# Tuning a minibinder against a GNAT acetyltransferase

An arginine stands out on this patch of a GNAT family acetyltransferase from Ligilactobacillus saerimneri, offering both a positive charge and a long, partly nonpolar stem. A 94-residue minibinder starts out lying across it. Every structure and binding outcome here is a computational prediction, and none comes from an assay.

Target sequence: MEMVVNPKLNRSELITFFDSAGWDKENIENLRKGLKKSHVIAAFEEGKLVGLVRAISDYATTAYIQDLLVLPEYEDSQLGADLIRHSVRYFDSLNHIAVLSARADDKTDRFFRYLGFDKEQDIGYGAYVLR

Starting binder: SEELSDEEIEEVLEEYAEMLREIMPRPISDEDMEELLEIMRKKLKEGKYTATPEEREIILRILRAMFGDDQDDDDVDDMFNFIKYLRDKVRARN

Here is the predicted structure of the unmutated complex.
């Protein structure tokens, strides 16, 4: 398993990645644009993209983890956790690192607590989302 | 390994157009789509996935219409990776 920082991920590779996972592809071009302006760690197995994590940061004060995407066959592995750990280590000098998860279930909560994250309300922060 | 049948080639081209329409932020004319598909049909028939200089200019123009002015030669080359991916999917199905 090879991890690459800020790899060049072309459109066909993202299409292949989403296809192999059965994910909706309509937002791939927006993801591609976002990847170009983000800190990205991607995991490859035998040349195949199998996971990525994307963080948005000013590299001075904060980082926000916006995407953690892992192929379904790797969901029971340490891949997701390892991607987050690599990303977090890169930003350990910042004021804070945060994630807004797409899912708010017990499994997601346990995953991030295992990695050392706290819920915002437990440490005196509030979170507000405009839809 | 085997050459694609004419039916399989049309199946690949239909999926190619469908996936492009799914991801493109800017619709393109039917004429531009057909022009792109003709280039790709030729490549599928020949089994050679490289652009001539003339084909490269056409593909780049269409990519910019589809995705915006920030498309470059790497994006052109990647369109062949895309059609090859779909070719392999169709082969595996048939």
């Amino acid at each position: 398993m090879e991890m690459v920082v800020n790899p060049k991920l072309n459109r066909s590779e993202l299409i292949t990645f989403f296809d192999s996972a059965g994910w909706d592809k309509e937002n791939i071009e927006n993801l591609r644009k976002g990847l170009k302006k983000s800190h990205v760690i991607a995991a490859f197995e035998e040349g195949k993209l199998v996971g990525l994590v994307r963080a948005i940061s000013d590299y001075a004060t904060t980082a926000y983890i916006q995407d953690l995407l892992v192929l379904p066959e790797y969901e029971d592995s340490q891949l997701g956790a390892d991607l987050i750990r690599h990303s977090v280590r890169y930003f350990d000098s910042l004021n804070h690192i945060a994630v807004l998860s797409a899912r708010a279930d017990d499994k997601t909560d346990r995953f991030f607590r295992y990695l050392g994250f706290d819920k915002e309300q437990d440490i005196g922060y509030g979170a507000y989302v405009l839809r | 390994s085997e050459e694609l049948s004419d039916e399989e080639i049309e199946e690949v081209l239909e999926e190619y157009a469908e996936m492009l329409r799914e991801i493109m932020p800017r619709p393109i004319s039917d004429e531009d789509m057909e022009e792109l598909l003709e280039i790709m049909r030729k490549k599928l028939k020949e089994g050679k996935y490289t652009a001539t200089p003339e084909e490269r200019e056409i593909i780049l123009r269409i990519l910019r219409a589809m995705f915006g002015d920030d498309q470059d030669d790497d994006d052109v080359d990647d369109m062949f990776n895309f059609i090859k991916y779909l070719r392999d999917k169709v082969r595996a199905r048939n």

The arginine is the target's Arg11, in a helix that also carries Ser12, Ile15, Thr16 and Asp19. Each variant makes one mutation in the working design, the best binder so far, and is compared with it.

## F67L

Problem: The binder's Phe67, in helix 3, rests against target Arg11 and Glu29. Can leucine do the same job?

Solution: F67L is predicted to weaken binding, so Phe67 stays. The variant cannot be placed reliably on the target, leaving its contacts unknown. The broad ring may cover these long side chains better than leucine can.

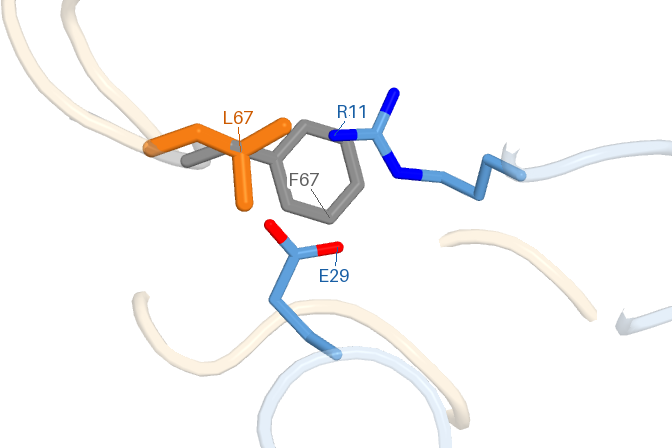
F67L laid onto the earlier design's pose near target Arg11 and Glu29, with the old side chain gray, the new one orange and target residues blue. Throughout, dashed lines are the polar contacts of just the one model drawn; only those that persist from model to model count as bonds in the text.

## P25L

Problem: Pro25, in a binder loop, touches target Glu29. What happens with leucine here?

Solution: Predicted affinity is higher, and P25L enters the working design. Leu25 still meets Glu29, so no new partner explains the gain. A longer, more flexible side chain may fit the glutamate's stem better.

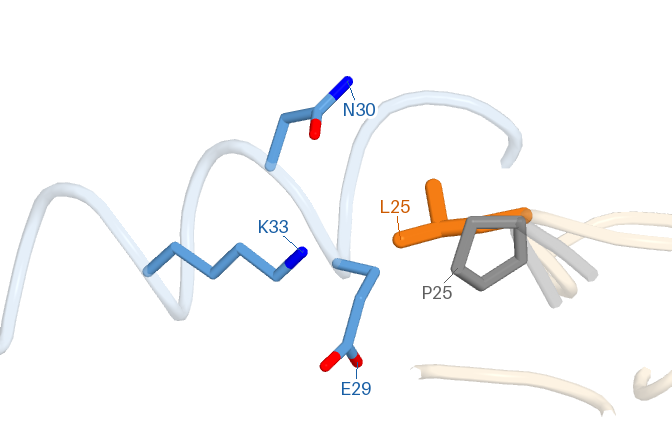
P25L with target Glu29, Asn30 and Lys33.

## D74E

Problem: Asp74, in binder helix 4, forms a salt bridge with target Lys8. Does a longer acid make a difference?

Solution: Predicted binding is about the same, and Asp74 remains. Glu74 keeps the bridge and also lies against Lys8, an extra contact that apparently adds little.

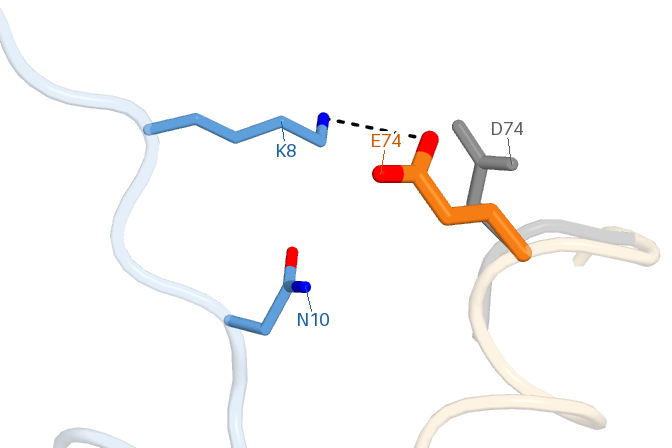
D74E with target Lys8 and Asn10.

## F82W

Problem: Phe82, in binder helix 4, sits against target Ile15. How does a larger ring fare?

Solution: This variant is expected to be a much weaker binder and is dropped. Trp82 touches target Ser12 as well as Ile15, but its bulk probably prevents the two helices from settling together.

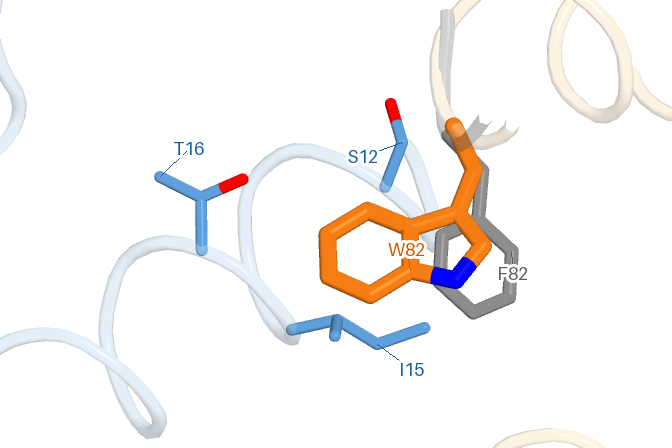
F82W with target Ser12, Ile15 and Thr16.

## R64K

Problem: Arg64, in binder helix 3, has no lasting contact with the target. Does lysine change anything?

Solution: Predicted affinity holds level, so Arg64 stays. Lys64 also finds no steady partner, and it preserves the charge, which probably explains the indifference.

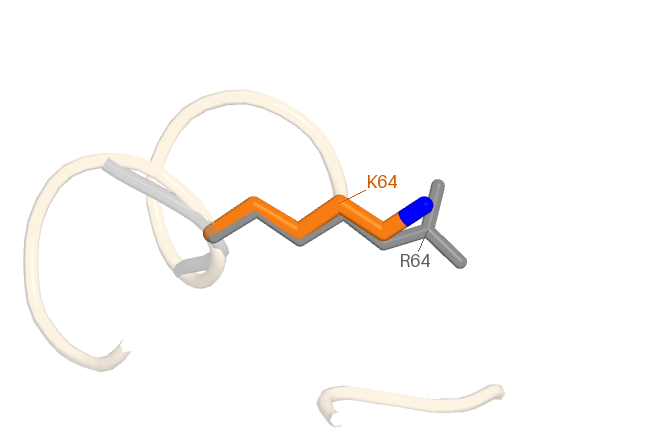
R64K, with no target residue close enough to be drawn.

## M79E

Problem: Met79, in binder helix 4, makes no consistent target contact either. What does an acid do here?

Solution: M79E is predicted to strengthen binding and is carried forward. Glu79 forms a salt bridge with target Arg11, the likely source of the gain. Binder Gln71 also picks up a hydrogen bond to target Glu29, although binder Asp70 now lies near that same negative charge.

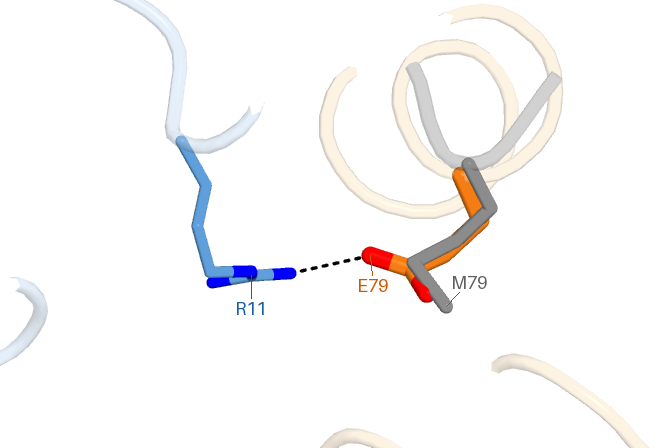
M79E with target Arg11.

## F82I

Problem: The binder's Phe82 still leans on target Ile15. What if it becomes a smaller, branched isoleucine?

Solution: F82I is predicted to improve binding and joins the working design. Ile82 nestles against target Arg11, Ser12 and Ile15. Binder Met19 leaves target Lys25 for Ile15, which binder Tyr85 now reaches too, and binder Gln71 gains a hydrogen bond to target Arg32. A compact nonpolar side chain seems to let its neighbors close in.

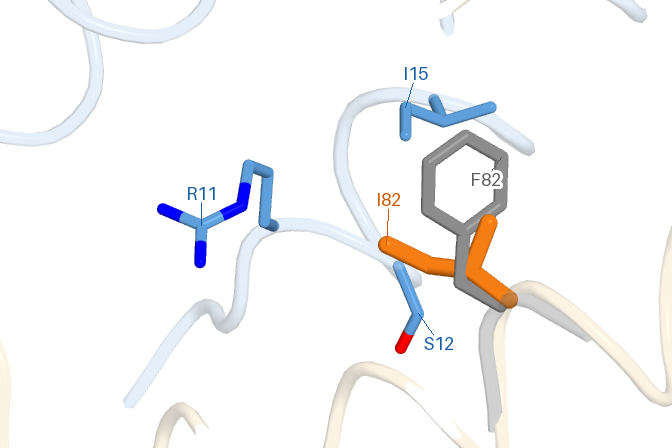
F82I with target Arg11, Ser12 and Ile15.

## E22S

Problem: Glu22, in binder helix 1, now lies along target Lys25, forming a salt bridge and a hydrogen bond to its backbone, but is also near the like-charged target Asp24. How does serine compare?

Solution: Predicted binding is essentially unchanged, and Glu22 is retained. Ser22 only grazes target Glu26. Losing the attraction may be offset by relieving the repulsion.

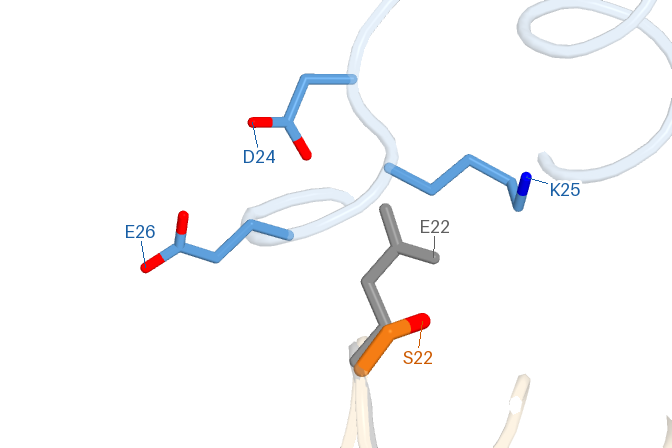
E22S with target Asp24, Lys25 and Glu26.

## I83L

Problem: Ile83, in binder helix 4, has no regular partner on the target. Does its isomer leucine behave differently?

Solution: The variant is expected to bind about equally well, so Ile83 stays. Leu83 likewise has no steady contact. The hydrogen bond from binder Gln71 to target Arg32 disappears, suggesting that this bond alone matters little.

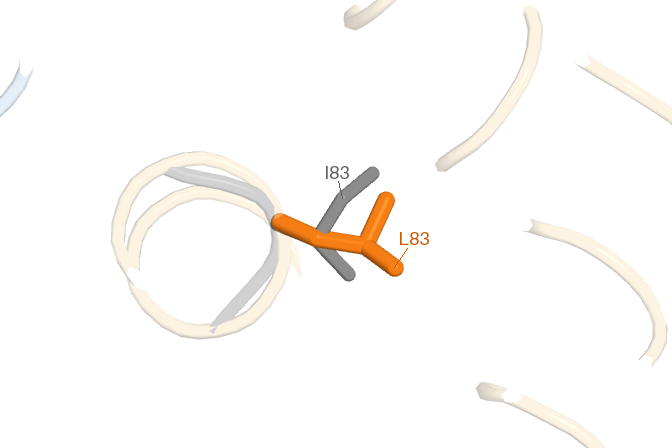
I83L, with no target residue near enough to be drawn.

## D74W

Problem: The binder's Asp74 pairs with target Lys8. What follows from putting tryptophan in its place?

Solution: D74W is predicted to diminish binding sharply and is discarded. Trp74 lies against target Arg11 instead. Binder Ile23 loses Arg11, binder Leu25 loses target Glu29, and new contacts appear with target Asp19, Ser20 and Ile28. The large ring seems to push the binder into a poorer position.

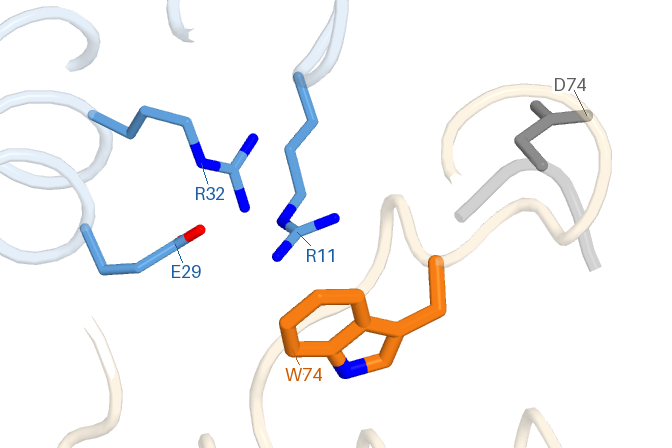
D74W with target Arg11, Glu29 and Arg32, the old binder laid onto the new pose.

## Q71F

Problem: Gln71, in a binder loop, hydrogen-bonds to target Arg11, Glu29 and Arg32. Can phenylalanine serve here?

Solution: Predicted affinity is lower, so Gln71 is kept. Phe71 rests on Arg11 but cannot replace those hydrogen bonds. Binder Ile23 shifts from Arg11 to target Ile15, and the backbone of binder Phe67 loses its hydrogen bond to target Lys33. This charged cluster probably needs a polar partner.

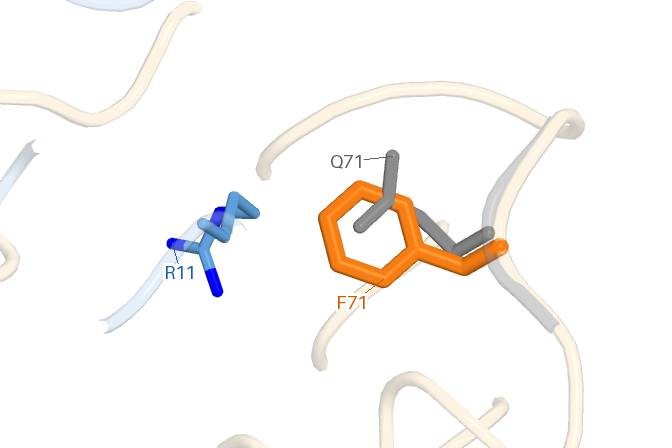
Q71F with target Arg11, the old binder laid onto the new pose.

## D75H

Problem: Asp75, in binder helix 4, makes a salt bridge with target Arg32. What does histidine offer?

Solution: D75H is predicted to impair binding severely and is set aside. His75 hydrogen-bonds to Arg32 but lacks the negative charge. Binder Gln71 loses its bonds to target Glu29 and Arg32, and binder Asp70 its salt bridge with target Lys33. The aspartate likely steadies this whole network.

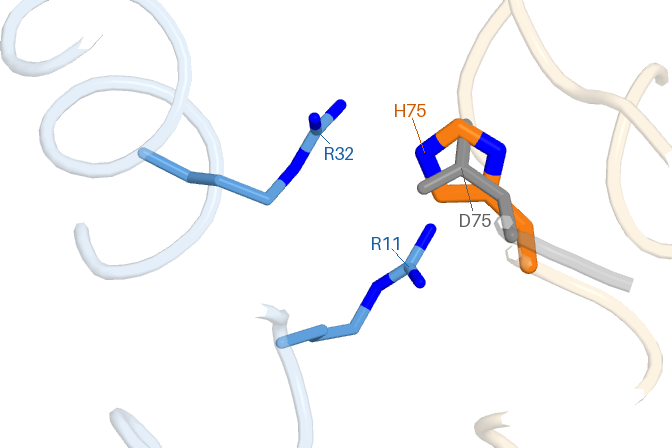
D75H with target Arg11 and Arg32.

## D78P

Problem: Asp78, in binder helix 4, touches target Asn10 and Ser12, hydrogen-bonding to Ser12 and to the backbone of Arg11 and Ser12. How does proline fare?

Solution: The variant is expected to be a far weaker binder, and Asp78 stays. Pro78 keeps only the Asn10 contact. The aspartate appears to cap the start of the target helix, where backbone NH groups need acceptors. Proline's side chain offers none and may also distort the binder's own helix.

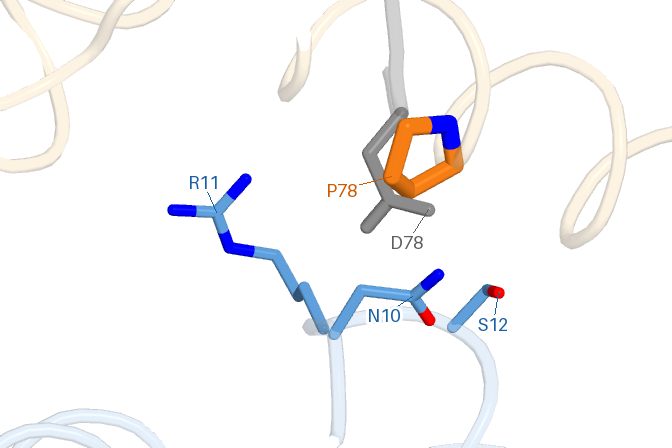
D78P with target Asn10, Arg11 and Ser12.

## E22K

Problem: The binder's Glu22 engages target Lys25 while sitting near target Asp24. What does reversing its charge do?

Solution: Predicted affinity hardly moves, and the working design is unchanged. Like serine, Lys22 only brushes target Glu26. With acidic, neutral and basic residues faring alike, this position seems to contribute little overall.

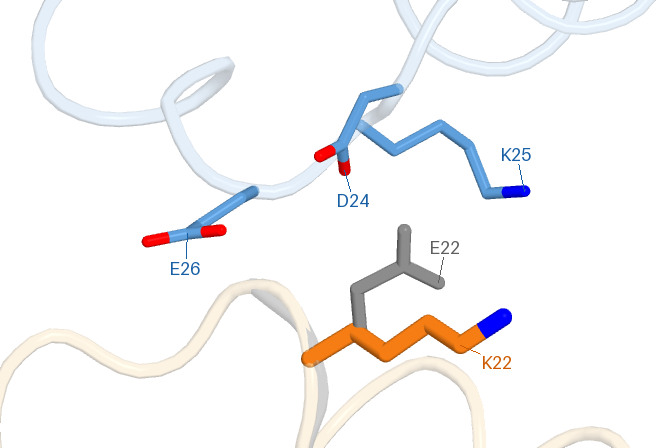
E22K with target Asp24, Lys25 and Glu26.

## D74N

Problem: Binder Asp74 bridges to target Lys8. What if asparagine preserves the shape but removes the charge?

Solution: Predicted binding is similar, so Asp74 remains. Asn74 trades the salt bridge for a hydrogen bond to target Asn10. The bridge thus looks replaceable, which points to bulk or lost polarity as tryptophan's problem.

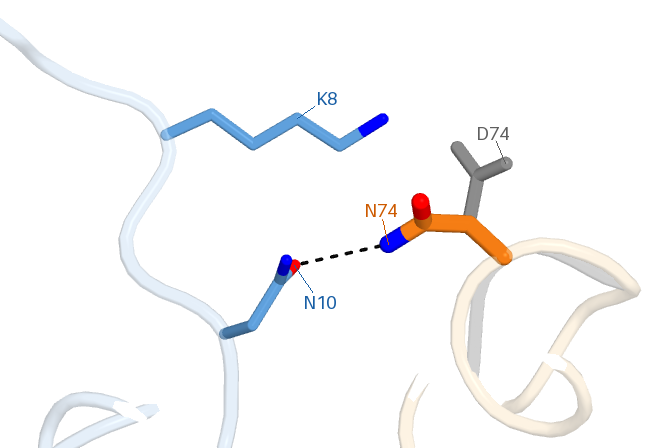
D74N with target Lys8 and Asn10.

## D74E with Glu79 and Ile82 present

Problem: Binder Asp74 still pairs with target Lys8, but helix 4 has changed since glutamate was first tried. Does the answer change too?

Solution: Predicted affinity is again about level, and the mutation is not kept. Glu74 lies against Lys8 and bridges to it as before, consistent with a position that accepts modest polar side chains.

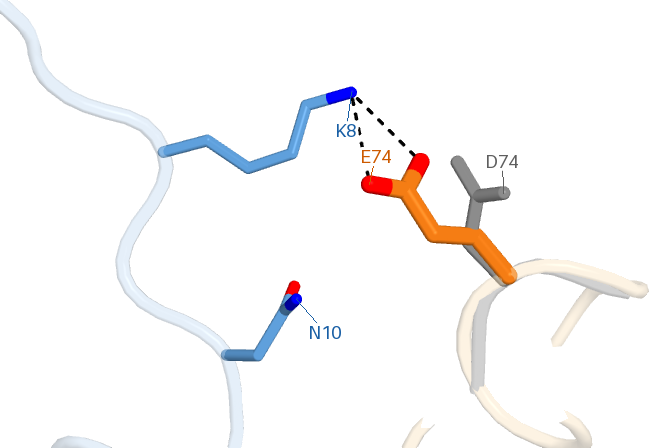
D74E with target Lys8 and Asn10.

## I82Q

Problem: The binder's Ile82 contacts target Arg11, Ser12 and Ile15. How does polar glutamine compare?

Solution: I82Q is predicted to weaken binding, so Ile82 stays. Gln82 touches Ser12 and Ile15 but not Arg11, and binder Tyr85 loses target Ile15 and Thr16. Taken with the aromatic residues tried here, this suggests a spot that needs both modest size and nonpolar character.

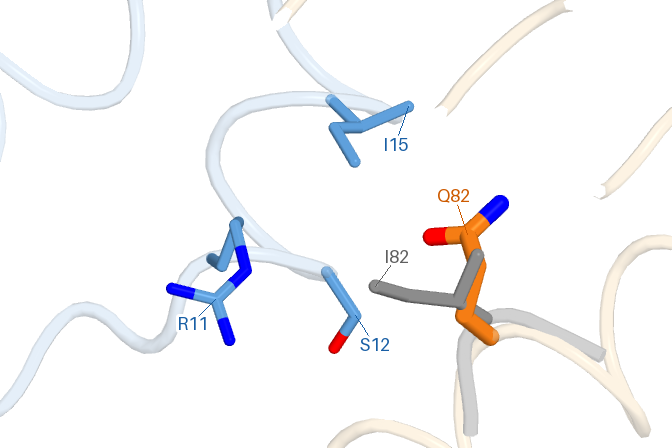
I82Q with target Arg11, Ser12 and Ile15.

## What this target wants

The best design combines P25L, M79E and F82I, and is expected to be a much stronger binder than the starting one, with a confidently modelled interface.

Final binder: SEELSDEEIEEVLEEYAEMLREIMLRPISDEDMEELLEIMRKKLKEGKYTATPEEREIILRILRAMFGDDQDDDDVDDEFNIIKYLRDKVRARN

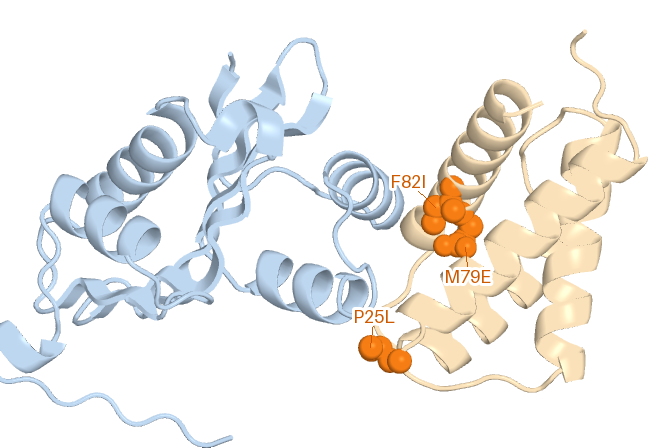
The whole final complex, target pale blue and binder pale orange, with side chains that differ from the start as orange spheres.

The predictions favor acids along binder helix 4: Asp75 for target Arg32, Asp78 for the start of the target helix, and Glu79 for target Arg11. Beside them, binder Gln71 supplies polar links to target Arg11, Glu29 and Arg32.

For nonpolar contacts, they favor a compact isoleucine at binder position 82 against target Ile15, phenylalanine at 67 over target Arg11 and Glu29, and leucine at 25, which ends up against target Glu29 and Lys33. Binder Tyr85 and Lys89 engage target Asp19, but their importance is untested.

Binder positions 22, 64 and 83 tolerate the mutations tried, and 74 accepts aspartate, glutamate or asparagine. The predictions argue against tryptophan at 74 or 82, glutamine at 82, leucine at 67, and giving up the polar anchors at 71, 75 and 78.